# A two-helix minibinder on an ArsR family regulator

The surface covered by the binder was a largely helical face of an ArsR family transcriptional regulator from the Rhizobium/Agrobacterium group. It included the start of the target's first helix, a short loop, a later helix rich in nonpolar side chains, and the tail beyond it. The binder had 87 residues and presented two long helices to this face.

Target sequence: MSHENRLLILCILSEGEKTVGELEVLLQLQQAIVSQQLARLRMDNLVESRRSGRQIYYSITNPAVKELVSVLYQMYCSPAGEETTFDLRD

Starting binder sequence: SPKLRRIIRTLEEEFERATESFERVLSEVLSLIDRAKARARANPGLAERLERRIRRLQRLYRRLEARLRRQKARVEAILRAMKAEAQ

Computed backbone of the complex, before any changes:
């Protein structure tokens, strides 16, 4: 759903800048979906863009935002990840 | 600043959703514990096996609850600092 795509994009960008094409590959999403979410994140001031040559790079520049997004990602992924999968099964 | 306040509001919403998601996992573990306890009472022949499972699930619950507490405290500290800067 669209809010899940927003958080996934933010989590990826918290680790470094990416182009739309890189996000498409990492998320296995269509360009139109990625571009739409990036536009919304820019409107919310969560990401910035810069042009370098023929490419547009998106990034999170505020250090506090980067750290917070990293923790939110861990909260979403860790409970369903390595620690819980085996123990939840009988 | 208006930009920073908008960022804070959006991140607070995402924090609330992440907390709810984590809490649902905790509730699922509690449900598994409750069902295993009910099964152990209903099936004395399985009681030893089910008690071992209950202890494993209780340890898992404590680990996850402690992690949630730490992660919430970290996010809240970051948000507090951002809110102070925004004033």
């Amino acid at each position: 759903m669209s809010h899940e795509n927003r958080l996934l994009i933010l989590c990826i960008l918290s680790e470094g800048e990416k182009t739309v094409g890189e996000l498409e590959v990492l998320l296995q999403l269509q360009q139109a979906i990625v571009s739409q979410q990036l536009a919304r994140l820019r409107m919310d001031n969560l990401v910035e863009s810069r042009r370098s040559g023929r490419q547009i790079y998106y990034s999170i520049t505020n250090p506090a935002v980067k750290e917070l997004v990293s923790v939110l990602y861990q909260m979403y992924c860790s409970p369903a990840g390595e620690e819980t999968t085996f123990d939840l099964r009988d | 600043s208006p930009k920073l306040r908008r960022i804070i509001r959006t991140l607070e919403e995402e924090f609330e959703r992440a907390t709810e998601s984590f809490e649902r996992v905790l509730s699922e573990v509690l449900s598994l514990i409750d069902r295993a306890k009910a099964r152990a009472r209903a099936n004395p022949g399985l009681a030893e096996r089910l008690e071992r499972r209950i202890r494993r699930l209780q340890r898992l619950y404590r680990r996850l609850e402690a992690r949630l507490r730490r992660q919430k405290a970290r996010v809240e500290a970051i948000l507090r600092a951002m809110k102070a800067e925004a004033q």

All structures and outcomes here were computed, with a prediction rather than an assay deciding each verdict. Each trial made one or two replacements in the parent, meaning the best design up to that point. Replaced residues always belong to the binder, and target residues are marked as such.

## The middle of the helical face

Trial 1 changed Gln71 to Ile and Leu79 to Tyr, both in the second helix. Our calculations indicated that the pair strongly disfavored complex formation. In the parent, Gln71 lay against target Val71 and Met75, and Leu79 against target Leu68. The variant could not be placed reliably on the target, so its contacts were unknown, and this trial alone could not apportion the blame.

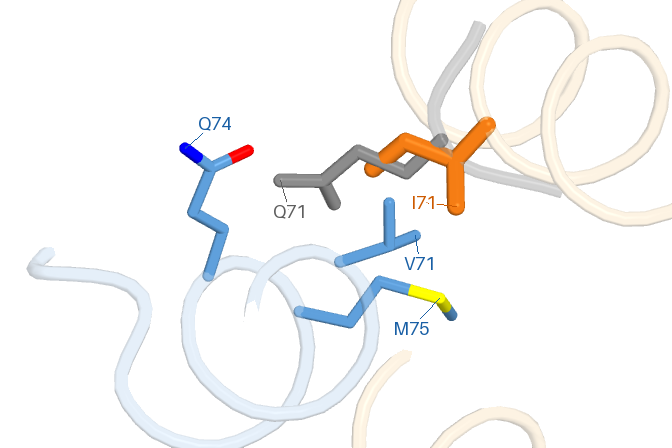
Gln71 to Ile beside target Val71, Gln74 and Met75, with the old side chain gray, the new one orange and target residues blue. Dashes in these pictures mark polar contacts in a single prediction; the text counts only contacts that most of the models share.

In trial 2, swapping Ser21 to Pro in the first helix gave what was predicted to be a much weaker binder. Ser21 had rested on target Tyr76, whereas the variant yielded no trustworthy bound structure. Proline lacks the amide hydrogen needed for helical hydrogen bonding, so it probably distorted the helix.

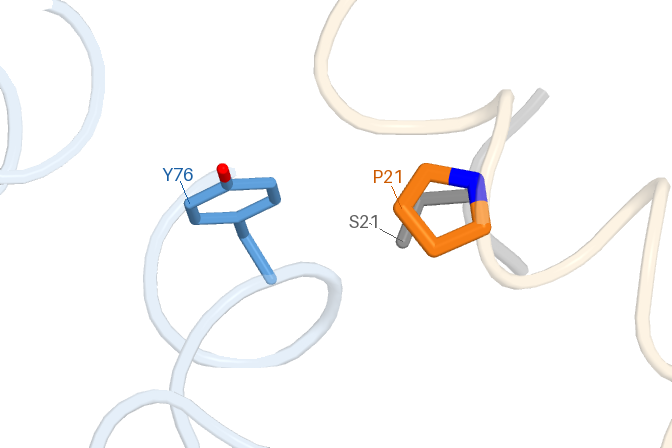
Ser21 to Pro, shown with target Tyr76.

Trial 3 changed Arg17 to Asn and Arg74 to Met. Swapped into the parent, these left modelled binding about the same. Asn17 kept the arginine's contact with target His3. Met74 gave up a salt bridge to target Glu67 and only grazed target Val71, while binder Thr10 gained a contact with target Asp44. The salt bridge thus appeared dispensable.

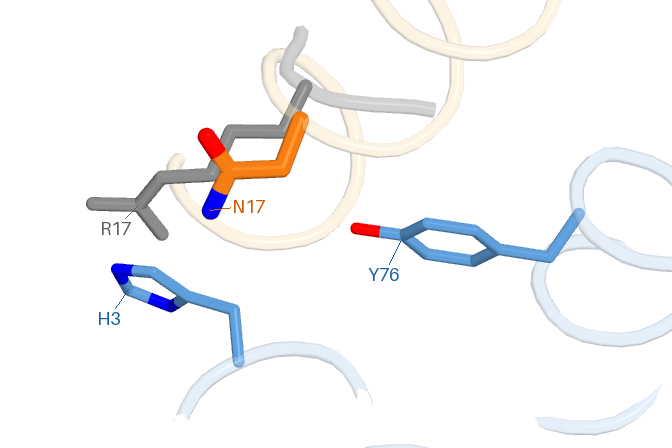
Arg17 to Asn near target His3 and Tyr76.

Trial 4 tested Leu79 to Tyr alone, and the computed outcome was a greatly destabilized complex. Again no reliable binding arrangement emerged. The leucine's place against target Leu68 may have been too tight for a larger, rigid ring with a hydroxyl group. This replacement was enough to account for trial 1, leaving the effect of Ile71 unresolved.

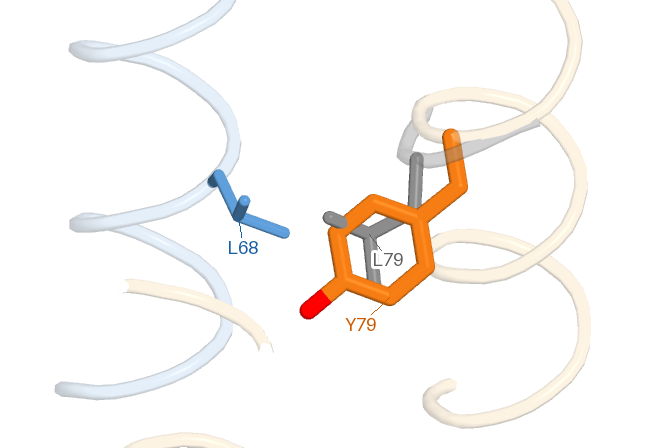
Leu79 to Tyr next to target Leu68.

In trial 5, Thr10 to Ile together with Gln71 to Leu was expected to raise affinity. Ile10 kept the threonine's contact with target Leu46 and added target Asp44. Leu71 retained target Val71 and Met75 and also reached target Gln74. Nearby, binder Arg67 left target Ser78 to form hydrogen bonds with target Gln74 and the backbone of target Pro79, and binder Leu64 met target Ala80.

Each replacement put a hydrocarbon side chain where a polar one had faced nonpolar surface. This plausibly made burial more favorable, although their separate shares were unknown. The variant became the parent.

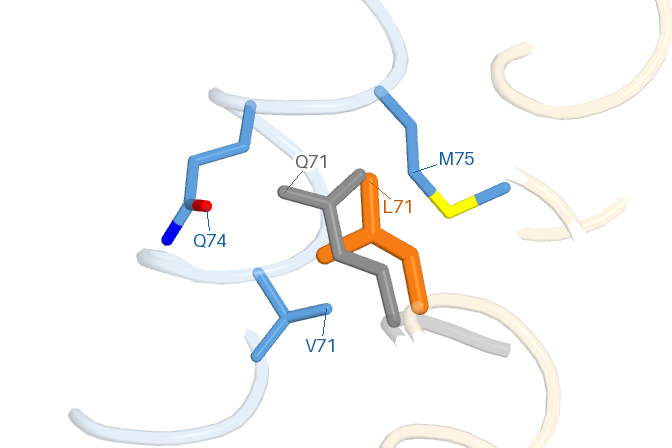
Gln71 to Leu among target Val71, Gln74 and Met75.

## The target's amino-terminal helix

When trial 6 introduced Arg9 to Glu and Arg17 to Ile, the predicted verdict was improvement. Position 9 had no persistent target contact with either residue. Arg17 had touched target His3 but lay close to the like charge of target Arg6. Ile17 removed that charge, kept His3 and added target Tyr76. Binder Ile10 and Glu14 also came to lie against target Arg6, and binder Glu13 formed a salt bridge with it.

Since uncharged Asn17 had brought no gain in trial 3, nonpolar packing seemed a likelier explanation than charge removal alone, though Glu9 may have contributed. Both replacements were carried forward.

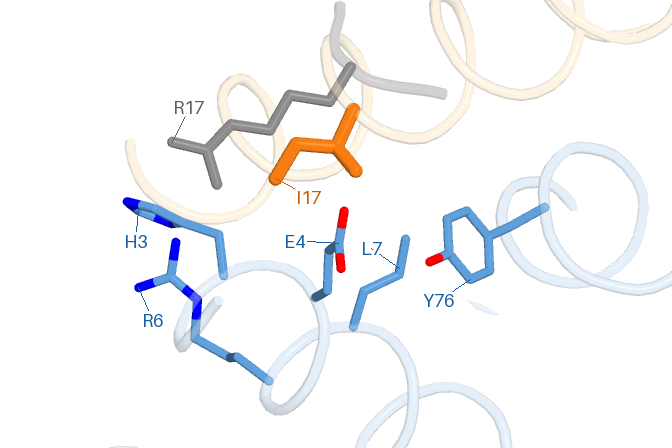
Arg17 to Ile with target His3, Glu4, Arg6, Leu7 and Tyr76.

For trial 7, the calculations indicated that Glu14 to Tyr favored complex formation. The glutamate had contacted target Arg6 and Leu7, making a salt bridge with the arginine. Tyrosine spread across target His3, Leu7 and Leu10 and hydrogen bonded to Arg6. The gain came despite the loss of binder Glu13's salt bridge to that arginine as well. A site lined with leucines may have been a poor place for a carboxylate, even with a positive partner at hand. This design became the parent.

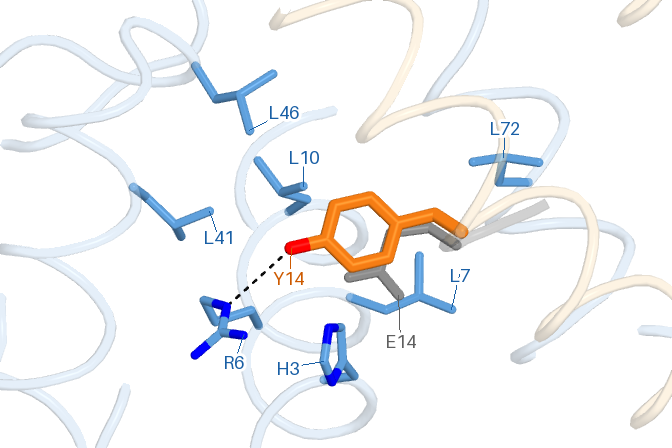
Glu14 to Tyr amid target residues including His3, Arg6, Leu7 and Leu10.

In trial 8, swapping Ile17 to Ala left a weaker binder by prediction. In the parent, the isoleucine bridged target His3, Leu7 and Tyr76, whereas alanine scarcely reached His3. The loss spread along the first helix, as Ile10, Leu11 and Tyr14 lost their respective contacts with target Leu46, Val65 and Leu7. Nonpolar bulk at position 17 apparently helped seat the helix, and Ile17 stayed.

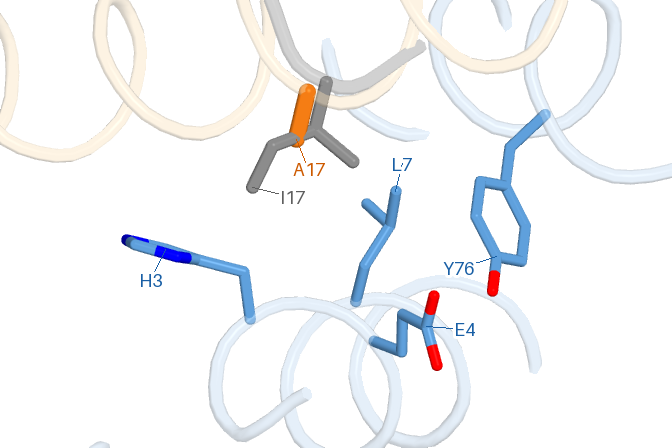
Ile17 to Ala facing target His3, Glu4, Leu7 and Tyr76.

Trial 9 changed Tyr14 to Asp and Leu71 to Asp, which together impaired modelled binding. Asp14 formed a salt bridge with target Arg6 and touched target Leu7, but relinquished target His3 and Leu10. Asp71 remained against target Val71 and Met75, while both it and binder Arg67 lost hold of target Gln74. Stripping water from carboxylates beside nonpolar groups is costly, and either replacement could have incurred that cost.

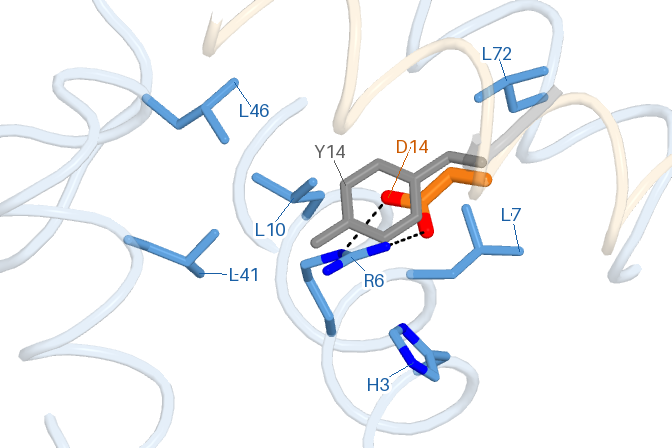
Tyr14 to Asp with target His3, Arg6, Leu7, Leu10 and their neighbors.

Trial 10 combined Tyr14 to Ala with Leu30 to Glu, and the computed outcome was an essentially unchanged complex. Position 30 made no lasting target contact before or after. Ala14 lost the ring's packing and hydrogen bond and merely brushed target Leu7 and Leu72, while binder Ile10 regained target Arg6. This tolerance suggested that trial 7 owed more to removing the glutamate than to adding the ring. The parent kept Tyr14.

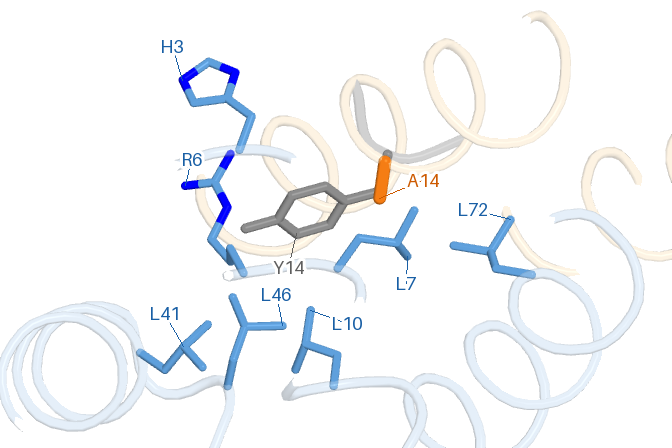
Tyr14 to Ala near target residues including Arg6, Leu7, Leu10 and Leu72.

## The target's later helix, loop and tail

In trial 11, Val75 to Ala with Ile78 to Met was expected to leave affinity about intact. Val75 had packed against target Leu68 and Val71, which alanine touched only lightly. Met78 kept the isoleucine's contacts with target Glu67 and Leu68 and extended to target Val71. The longer side chain may have offset the shorter one, but the pair offered no advantage and was not retained.

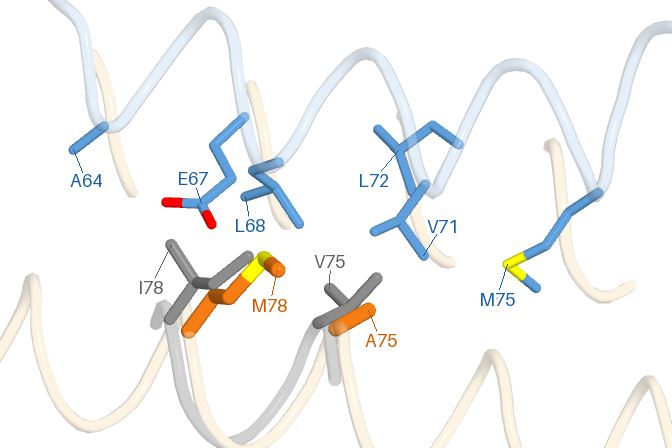
Ile78 to Met and Val75 to Ala along the target helix bearing Glu67, Leu68 and Val71.

When trial 12 introduced Ile7 to Tyr and Leu64 to Lys, the predicted verdict was severe impairment. Ile7 had nestled against target Asn45 and Leu46. Tyrosine kept Leu46 but left Asn45, touching target Val65 and hydrogen bonding to target Asn62. Lys64 exchanged the leucine's packing on target Ala80 for hydrogen bonds to that residue's backbone and to target Thr84.

Elsewhere, binder Ile10 lost target Leu46, binder Arg53 lost its packing on target Asp90, and binder Arg67 lost its bond to the backbone of target Pro79. The new hydrogen bonds apparently came at the expense of the overall fit, though neither replacement was tested alone.

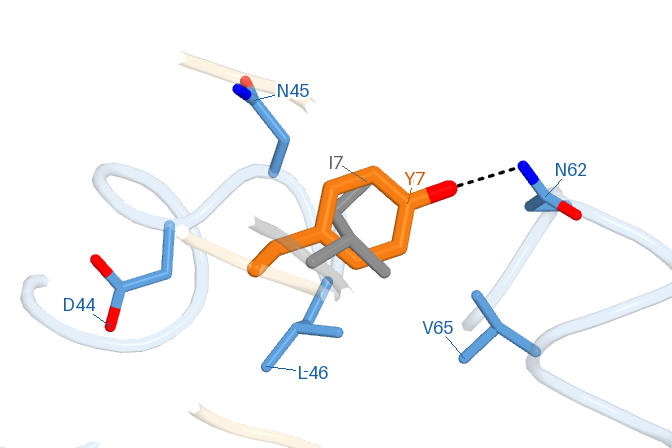
Ile7 to Tyr with target Asp44, Asn45, Leu46, Asn62 and Val65.

For trial 13, our calculations indicated that Arg53 to Tyr was roughly neutral toward complex formation. The arginine had formed a salt bridge with Asp90, the target's terminal residue. Tyrosine found no stable partner, but binder Arg56 came into contact with Asp90. A charge pair at a chain end probably contributed little, or was easily covered by a neighbor. Arg53 remained in the parent.

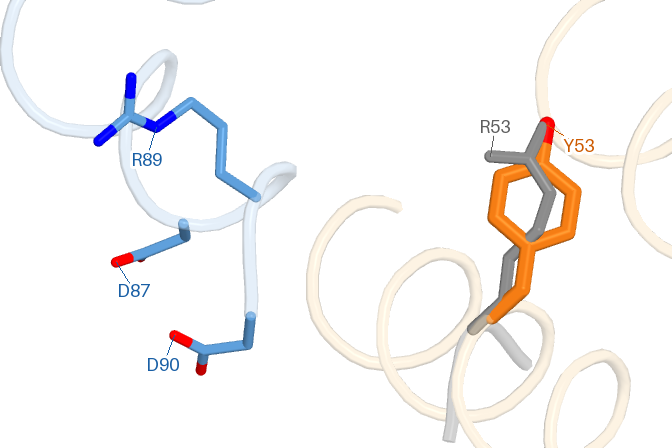
Arg53 to Tyr near target Asp87, Arg89 and Asp90.

In trial 14, swapping Arg63 to Leu and Ile78 to Met gave a binder predicted to be about as good as the parent. Leu63 lost the salt bridge to target Asp87 and made no regular contact in its place. Met78 again added target Val71, while binder Arg74 withdrew from it. Another ion pair with the tail thus seemed expendable, and methionine again brought no evident gain.

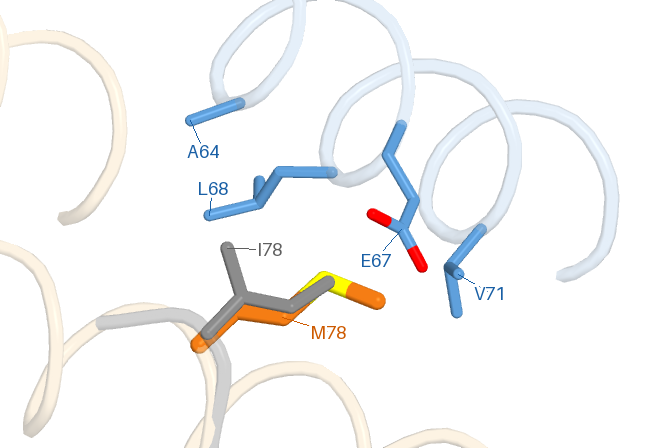
Ile78 to Met against target Ala64, Glu67, Leu68 and Val71.

## Around the edges of the helical face

Trial 15 changed Tyr14 to Ser and Thr19 to Val, which did not appreciably alter modelled binding. In place of the tyrosine's broad contact, Ser14 made only glancing contact with target Arg6, Leu7, Leu10 and Leu72. Val19, like the threonine, just skimmed target Met75. As with alanine, a small uncharged residue appeared sufficient at position 14, consistent with charge having been the difficulty there.

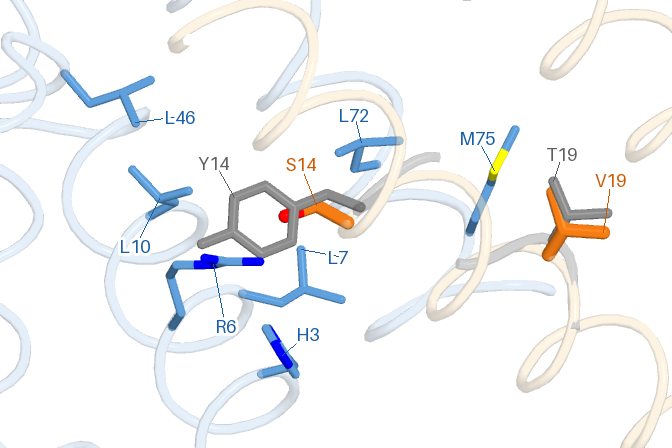
Tyr14 to Ser and Thr19 to Val with target residues including Arg6, Leu7, Leu72 and Met75.

Trial 16 paired Arg6 to Lys with Leu64 to Met, and the computed outcome was little change in stability. The binder's Arg6 had been near the like charge of target Arg40, whereas lysine, still positive, lightly touched target Asp44. Met64 kept target Ala80 and added target Pro79. Both replacements preserved the character of the side chain, which may explain their small effect.

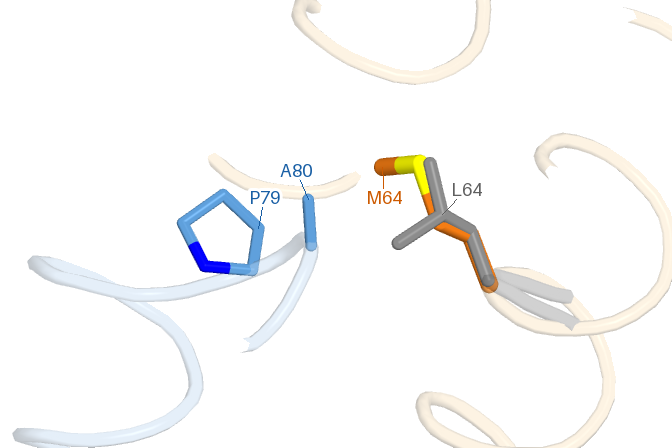
Leu64 to Met beside target Pro79 and Ala80.

In trial 17, Lys72 to Met was expected to leave affinity largely as it was. Both side chains made only marginal contact with target Met75. Added nonpolar character presumably had little value at a position that buried so little surface.

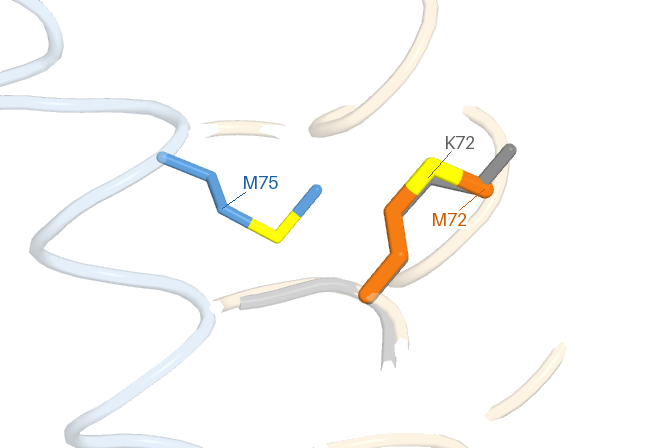
Lys72 to Met near target Met75.

When trial 18 introduced Ser21 to Tyr, the predicted verdict was no real change. Tyrosine kept the serine's contact with target Tyr76 and added target Pro79, and the contacts did not explain why this brought no benefit. Room for so large a residue supported the inference that proline had failed through its effect on the backbone.

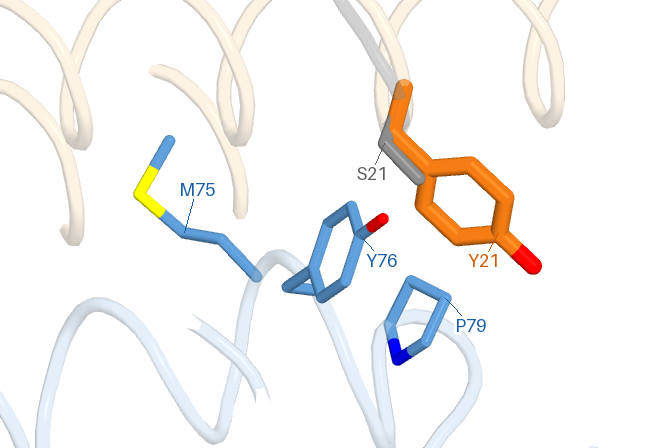
Ser21 to Tyr with target Met75, Tyr76 and Pro79.

## What the target asks of a binder

The best design overall was that of trial 7, which carried Arg9 to Glu, Thr10 to Ile, Glu14 to Tyr, Arg17 to Ile and Gln71 to Leu. Its predicted binding was far better than that of the starting design, and its interface was modelled with confidence.

Final binder sequence: SPKLRRIIEILEEYFEIATESFERVLSEVLSLIDRAKARARANPGLAERLERRIRRLQRLYRRLEARLRRLKARVEAILRAMKAEAQ

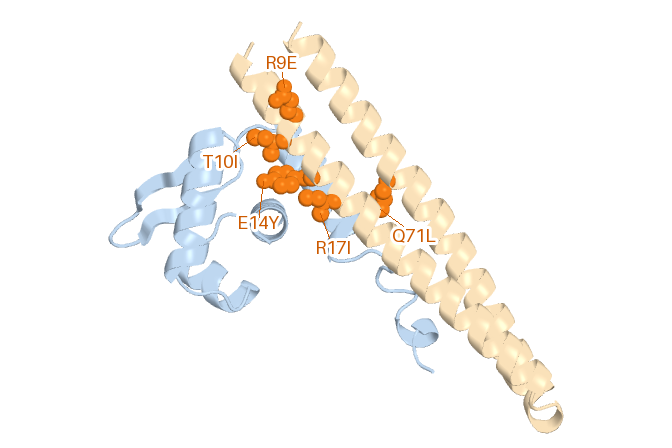
The whole final complex, with the target pale blue, the binder pale orange and side chains that differ from the start as orange spheres.

The predictions favored a continuous nonpolar face across both binder helices. On the first, Ile7 and Ile10 covered the target's Leu46, and Ile17 linked the target's His3, Leu7 and Tyr76. Position 14 suited an uncharged residue, whether tyrosine, alanine or serine. Leu11, Phe15 and Phe22 lay along the target's later helix but were never varied. On the second binder helix, the favored design placed Leu71 on target Val71 and Met75, aliphatic residues at 75, 78 and 79 around target Leu68, and a nonpolar residue at 64 by target Ala80.

The predictions gave little weight to salt bridges with the target's tail or to extra nonpolar surface at the rim. They argued against proline at 21, tyrosine at 79, alanine at 17 and glutamate at 14. Aspartates at 14 and 71, and tyrosine at 7 with lysine at 64, were disfavored as pairs. On this surface, the predictions generally rewarded well-fitting nonpolar side chains above additional salt bridges or hydrogen bonds.